User: How can a nanobody cover a site where oily side chains sit among charged ones that need polar partners? The target is a DUF6894 domain-containing protein from Sphingomonadales.

Target sequence: MPHFHFHVSNGTGETRDEEGVDLPDLDAAHARALSGIRSILREELGRGVLDFGGMIRITDPQGRLVREVPFDSAVEVRRSGRPR

Starting nanobody: QVQLQESGGGLVQPGSSLRLSCAASGFKFSIYNMHWVRQAPGKGPEWVSIISPNGSETNYATSVKGRFSISRDNPSKTLYLQMNSLRPEDSAVYYCARTIYEDVNPPDYLKEIDYRGQGTQVTVSS

Modelled complex:
């Protein structure tokens, strides 16, 4: 089973995932990255902040880039018309 | 189940054009880099072209640059290769293939491929 690392980066630096996780394919790794981003955004929203400036970088065990997943790719922001 | 099914090959004369198609299923096509690879009789495989998931980045082998054009349609999960100005040396079985890696200029295009199709035969003869 392929092994992937999920490194989180933003304007202040990178939080490295040294352990990684075994997942069957890129479909699974991509889904995990989206879930991780949503968890980060939920925590930040709890503090009144919604910052889409970060990304998760999925790498193989040798550090080779598999996929960059921007935070704003993990959510759809809707702005419905407001009745007055 | 991952499946890649090539089509559009045939027997043509030098200078002709062909368009190959590759129908993908069993995986999230829109997030994978895709390749075309070809193999002539009695030769090893030769990398032809690569395209990024959203189609914005491409690269080509020097032997086909300027004559071949790779494209993809993510809604229909289809990869294409437009082949113009065909030459006898382009005769080969053409395979579509996928990779998990994002870089369109990897150190070894063939080594990163994790699946390829059954291929479609292109024959260019005078």
């Amino acid at each position: 089973m392929p092994h992937f690392h999920f490194h989180v980066s933003n304007g202040t630096g990178e939080t490295r995932d040294e352990e990684g996780v075994d997942l069957p394919d890129l479909d699974a790794a991509h889904a995990r990255a989206l879930s991780g981003i949503r968890s980060i955004l939920r925590e930040e929203l709890g503090r009144g902040v919604l910052d889409f400036g970060g990304m998760i970088r999925i790498t193989d065990p040798q550090g080779r880039l598999v996929r960059e997943v921007p935070f704003d790719s993990a959510v759809e922001v809707r702005r419905s018309g407001r009745p007055r | 189940q991952v499946q890649l099914q090539e089509s559009g090959g045939g027997l043509v004369q030098p200078g002709s054009s062909l368009r190959l198609s590759c129908a993908a299923s069993g995986f999230k096509f829109s997030i994978y880099n895709m390749h075309w690879v070809r193999q002539a009789p009695g030769k090893g495989p030769e990398w032809v072209s690569i395209i990024s998931p959203n189609g914005s980045e491409t690269n080509y082998a020097t032997s086909v640059k300027g004559r071949f054009s790779i494209s993809r349609d993510n809604p229909s999960k289809t990869l294409y290769l437009q082949m113009n100005s065909l030459r006898p040396e382009d005769s080969a079985v053409y395979y579509c293939a996928r990779t998990i890696y994002e870089d369109v200029n990897p150190p070894d295009y063939l080594k990163e491929i994790d699946y390829r199709g059954q291929g479609t035969q292109v024959t260019v003869s005078s």

Model: It has to shield the hydrophobic groups while replacing the hydrogen bonds that charged groups lose with water. All structures and binding effects here are computed, not measured. Numbering runs sequentially along each chain, without an antibody scheme.

User: The first trial is Ile31Gln, in the binder's CDR1. What happens?

Model: Ile31 rests against Leu26 and His30 on a target helix. Predicted affinity falls sharply, and the variant has no reliable placement. A polar amide is probably a poor replacement for hydrocarbon here.

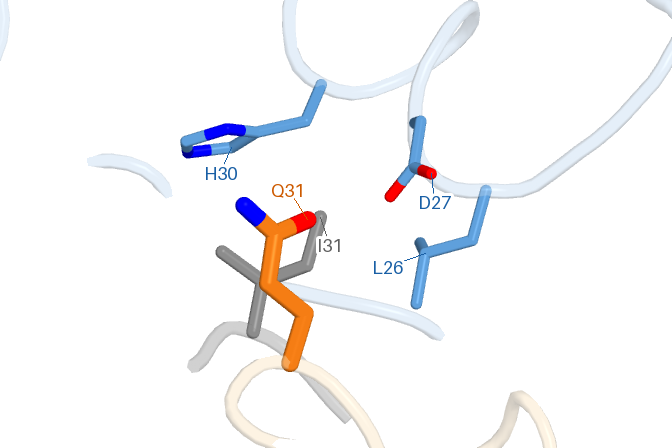
Ile31Gln beside target Leu26, Asp27 and His30, with the old side chain gray, the new one orange and target residues blue. Throughout, dashed lines are the polar contacts of just the one model drawn; a bond that most other predictions lack is treated as absent in the text.

User: What about Ile31Tyr?

Model: This replaces the same contact with target Leu26 and His30, and is predicted to be deleterious, though less severely. The binding geometry is uncertain; the ring may be too bulky. The starting design remains the incumbent, meaning the best so far.

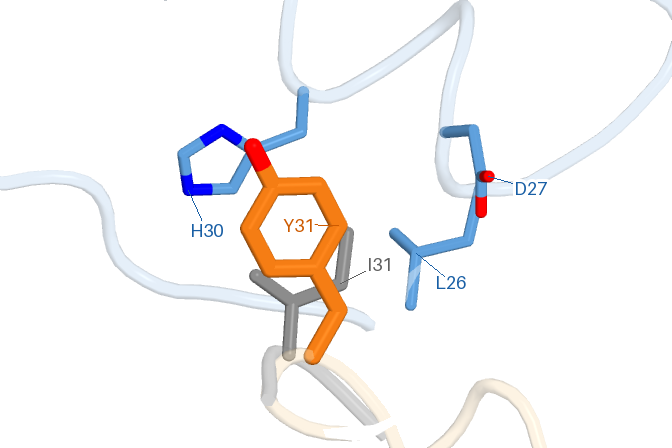
Ile31Tyr with target Leu26, Asp27 and His30.

User: And Tyr32Lys, next door?

Model: Binder Tyr32 lies against target Leu26 and Asp27, hydrogen bonding to the latter's side chain and backbone. The predicted effect is strongly negative, with no dependable pose. Lysine could pair with aspartate, but charge apparently cannot replace the ring and hydroxyl.

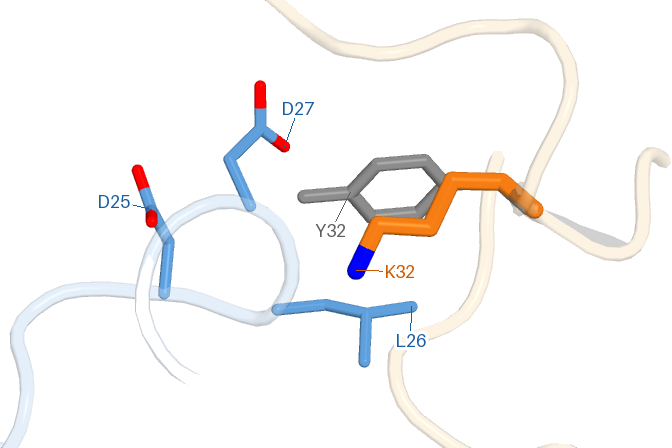
Tyr32Lys, overlaid on the earlier design's pose, near target Asp25, Leu26 and Asp27.

User: How does Tyr32Leu fare?

Model: It removes the same ring from target Leu26 and Asp27, and the variant is expected to be a much weaker binder. Its placement is unresolved. Hydrophobicity alone seems insufficient, perhaps because leucine is neither flat nor able to make those hydrogen bonds.

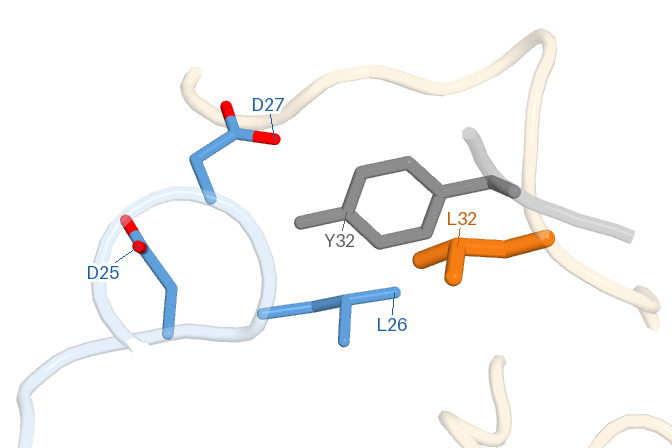
Tyr32Leu beside target Asp25, Leu26 and Asp27.

User: What does Pro53Ser do in CDR2?

Model: Pro53 only grazes target Arg67. Predicted affinity rises greatly, making this the incumbent. Serine's contact with that arginine is just as marginal, so contacts do not explain the gain. Removing proline's backbone constraint may let the loop settle better.

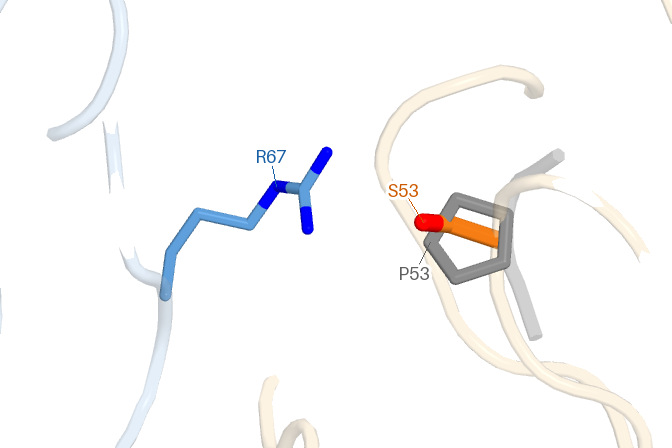
Pro53Ser near target Arg67.

User: With Ser53 carried forward, what about Tyr32Phe+Tyr101Phe?

Model: Binder Tyr32 hydrogen bonds to target Asp27, while Tyr101, in CDR3, bonds to target Asp60 and lies against Asp60, Arg64 and Val66. The pair is predicted to be highly deleterious, and no trustworthy pose emerges. Both rings remain, suggesting that at least one hydroxyl matters.

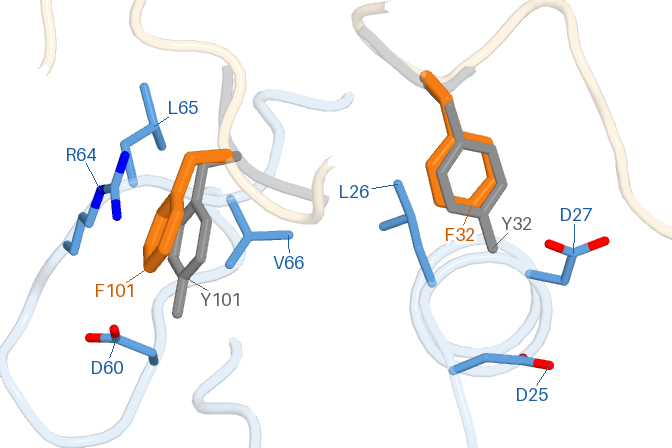
Tyr32Phe+Tyr101Phe, overlaid on the earlier design's pose, with target residues including Leu26, Asp27, Asp60 and Arg64.

User: And Ile31Leu+Pro106Glu?

Model: Ile31 meets target Leu26 and His30; Pro106, in CDR3, brushes target Arg64. Predicted affinity decreases steeply. Yet Leu31 keeps both partners and adds contact with target Asp27 and a backbone hydrogen bond to target Arg67, while Glu106 finds no lasting partner. These contacts do not explain the loss, and either substitution could be responsible.

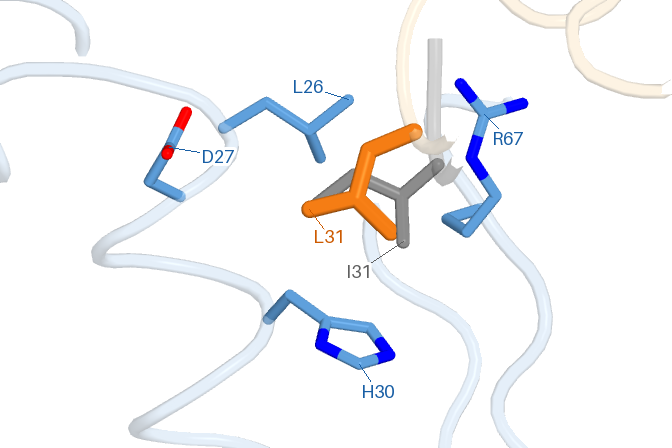
Ile31Leu with target Leu26, Asp27, His30 and Arg67.

User: What comes of Tyr32Gly+Ser53Gly?

Model: Tyr32 holds target Leu26 and Asp27, and Ser53 skims target Arg67. A far weaker binder is expected, with no settled pose. Losing the ring is a plausible cause, though two glycines could also loosen the loops.

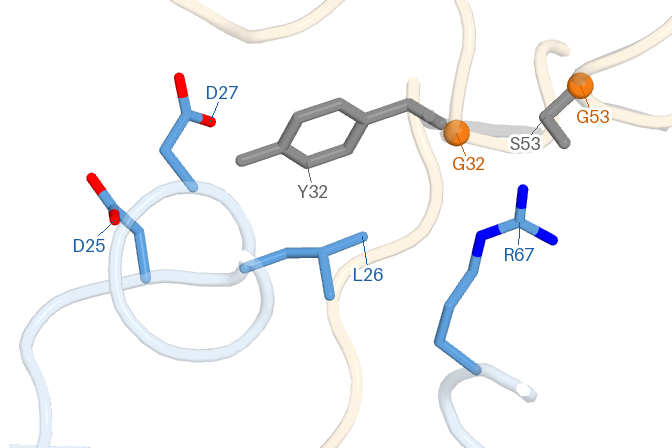
Tyr32Gly+Ser53Gly, overlaid on the earlier design's pose, near target Asp25, Leu26, Asp27 and Arg67.

User: How about Glu112Asp in CDR3?

Model: Glu112 forms a salt bridge with target Arg64. The predicted effect is positive, and Asp112 joins Ser53 in the incumbent. The bridge persists; the shorter side chain may hold the charge in place with less freedom to lose on binding.

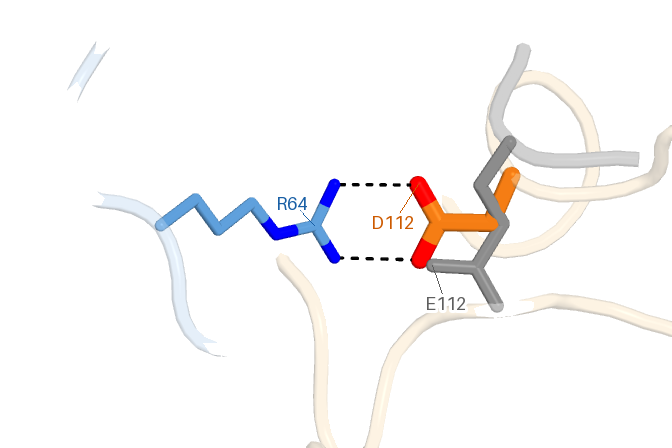
Glu112Asp beside target Arg64.

User: What happens with Phe27Asn+Ser53Asn?

Model: Binder Phe27, in CDR1, scarcely reaches target Asp27, and the incumbent's Ser53 now hydrogen bonds to target Arg67. Predicted affinity falls markedly. Both asparagines only graze those partners. The missing hydrogen bond may matter, or the phenylalanine may support CDR1's shape.

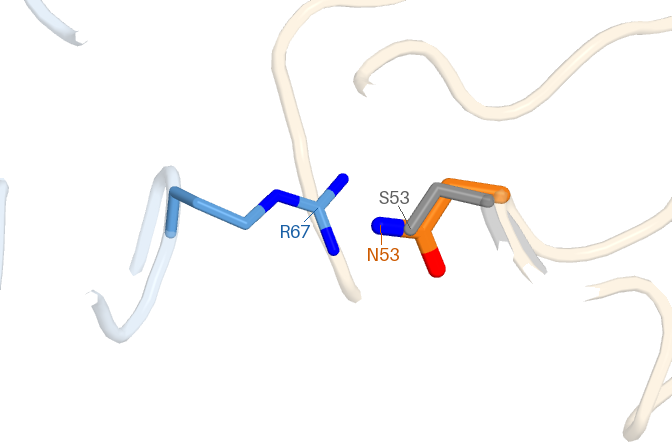
Ser53Asn near target Arg67.

User: And Lys111Glu?

Model: Lys111, in CDR3, has no persistent target contact. The substitution is predicted to be strongly deleterious. Glu111 has none either, but binder Ser53 and Glu102 lose their hydrogen bond and salt bridge to target Arg67. Meanwhile, binder Tyr32 gains a bond to target Leu26's backbone, and binder Asp103 pairs with target Arg64. The charge reversal may rearrange an already acidic loop.

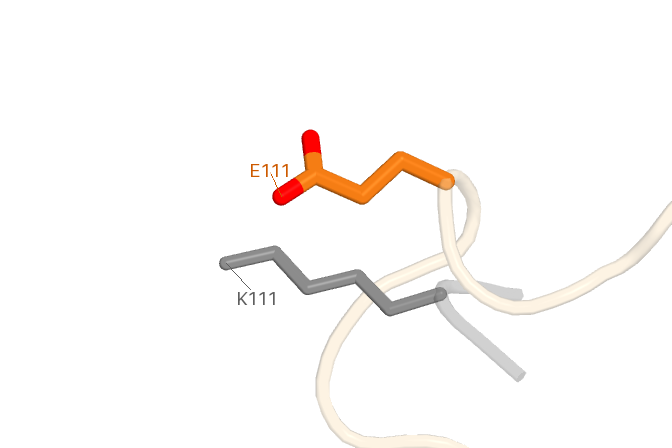
Lys111Glu, with no target residue close enough to draw.

User: What about Ile31Tyr+Asp112Tyr?

Model: Ile31 covers target Leu26 and His30, and Asp112 pairs with target Arg64. Predicted affinity decreases greatly, leaving the pose uncertain. Ile31Tyr is already unfavorable alone, and removing the salt bridge's acid probably adds to the cost.

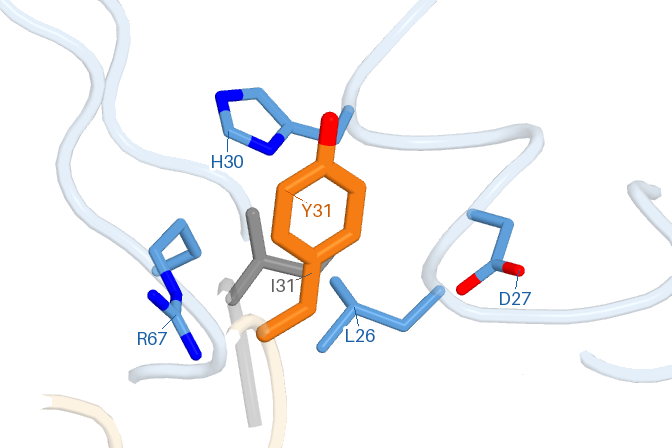
Ile31Tyr with target Leu26, Asp27, His30 and Arg67.

User: How does Ser56Arg fare?

Model: Ser56, in CDR2, makes no sustained contact with the target. The substitution is predicted to be neutral, so the incumbent stays. Arg56 also lacks a partner and may simply face solvent, although binder Ile100 picks up contact with target Phe4.

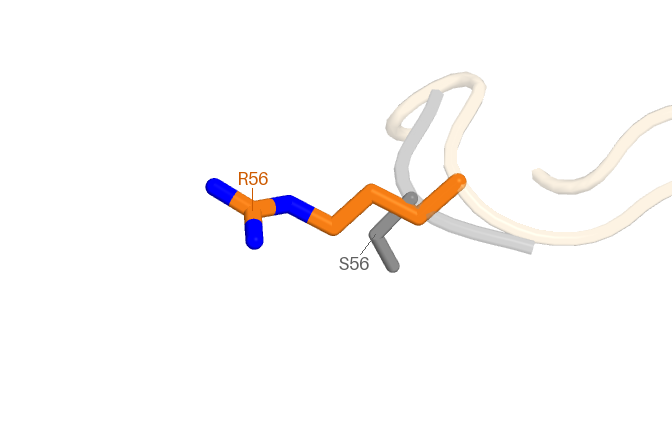
Ser56Arg, with no target residue near enough to show.

User: And Phe27Ile+Tyr101Leu?

Model: Binder Phe27 brushes target Asp27, while Tyr101 engages target Asp60, Arg64 and Val66. The predicted effect is large and negative, with no reliable docking. Leucine cannot make tyrosine's hydrogen bond, a likely cost, but Phe27Ile may contribute too.

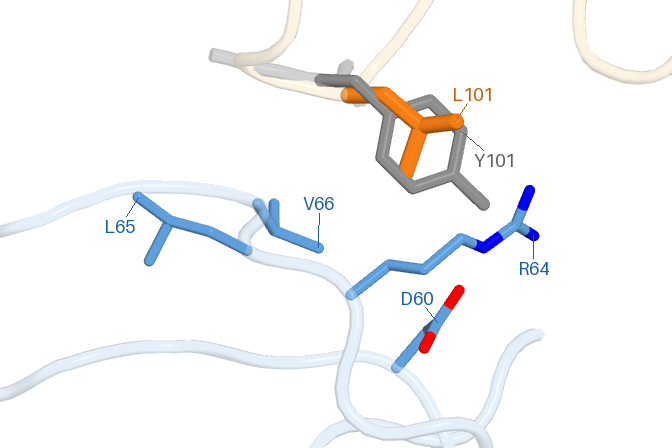
Tyr101Leu beside target Asp60, Arg64, Leu65 and Val66.

User: What does Tyr32Asn do?

Model: It replaces the ring lying on target Leu26 and Asp27, and predicted affinity falls steeply. No dependable pose results. Asparagine can hydrogen bond, but like lysine and leucine it presumably lacks tyrosine's combination of flat surface and polar tip.

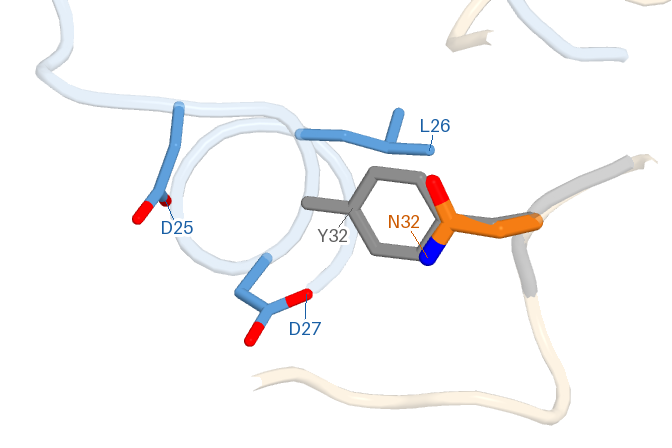
Tyr32Asn near target Asp25, Leu26 and Asp27.

User: What about Thr99Ser+Pro106Ser, both in CDR3?

Model: Thr99 has no regular target partner, and Pro106 skims target Arg64. The pair is predicted to be beneficial, and both enter the incumbent. The serines' own contacts are no greater, but binder Ile100 gains packing with target Phe4 and a backbone hydrogen bond to target Arg67. Binder Glu102 also adds a backbone-to-backbone bond with target Leu65.

The loop may fit the target's strand better, though neither substitution can be credited alone. Binder Ser53 and Glu102 lose their links to target Arg67, as with Lys111Glu, so those links appear dispensable.

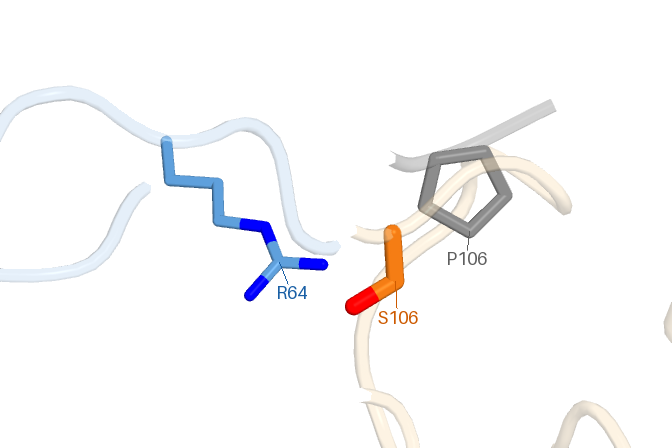
Pro106Ser near target Arg64.

User: From there, what does Ser99Trp do?

Model: Ser99 has no lasting target contact. The variant is expected to be a much weaker binder. Trp99 only grazes target Arg64 and Arg67, while binder Glu102 regains its bridge to Arg67 and loses its bond to target Glu68's backbone. The large indole may distort a loop that accommodates serine or threonine.

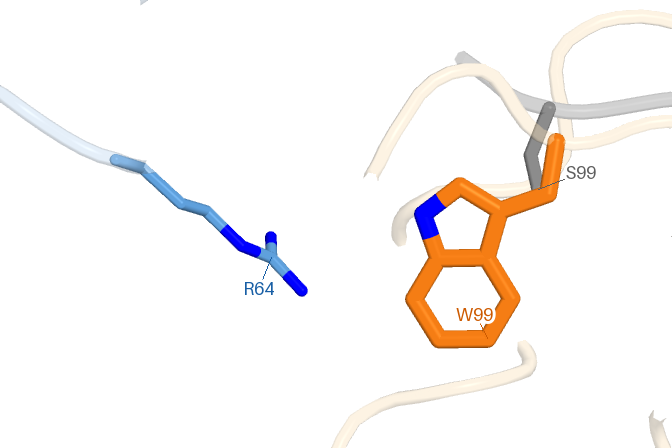
Ser99Trp beside target Arg64.

User: And Tyr101Asn?

Model: Tyr101 bonds to target Asp60 and lies across Asp60, Arg64 and Val66. Predicted affinity decreases sharply, and the placement becomes uncertain. Asparagine is probably too short to provide both the packing and the hydrogen bond.

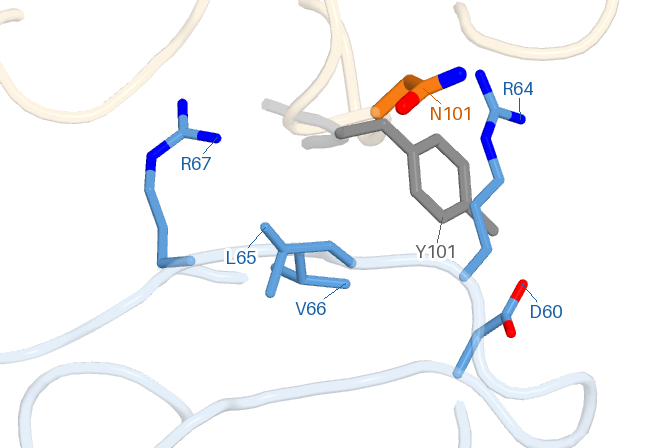
Tyr101Asn, overlaid on the earlier design's pose, with target Asp60, Arg64, Leu65, Val66 and Arg67.

User: Which design ranks highest overall?

Model: The one carrying Pro53Ser+Thr99Ser+Pro106Ser+Glu112Asp. Its interface is modelled with confidence, and it is expected to be a far stronger binder than the start.

Final sequence: QVQLQESGGGLVQPGSSLRLSCAASGFKFSIYNMHWVRQAPGKGPEWVSIISSNGSETNYATSVKGRFSISRDNPSKTLYLQMNSLRPEDSAVYYCARSIYEDVNSPDYLKDIDYRGQGTQVTVSS

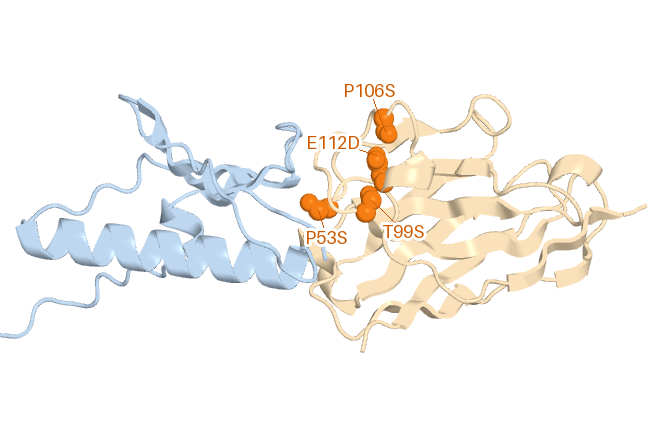
The whole final complex, target pale blue and binder pale orange, with side chains that differ from the start as orange spheres.

User: So what does this target want from a binder?

Model: On the target's helix, the predictions favor hydrophobic binder Ile31 against Leu26 and His30, with binder Tyr32 and the backbone of binder Lys28 hydrogen bonding to Asp27. In CDR3, they favor aliphatic Ile100 over target Phe4, Leu26 and Val66, and Tyr101 offering both a ring and a hydrogen bond to target Asp60. Binder Glu102 pairs its backbone with target Leu65 and Val66, and a short acid at binder position 112 meets target Arg64. Target Arg67 finds polar partners in binder Asn33 and the backbones of binder Ile31 and Ile100.

Around that core, the predictions favor serine at binder position 53, and at 99 and 106 together. They disfavor replacing either interface tyrosine, glutamine or tyrosine at 31, tryptophan's bulk at 99, and charge reversal at 111. Even positions with little target contact deserve care, probably because they shape the loops that carry the interface.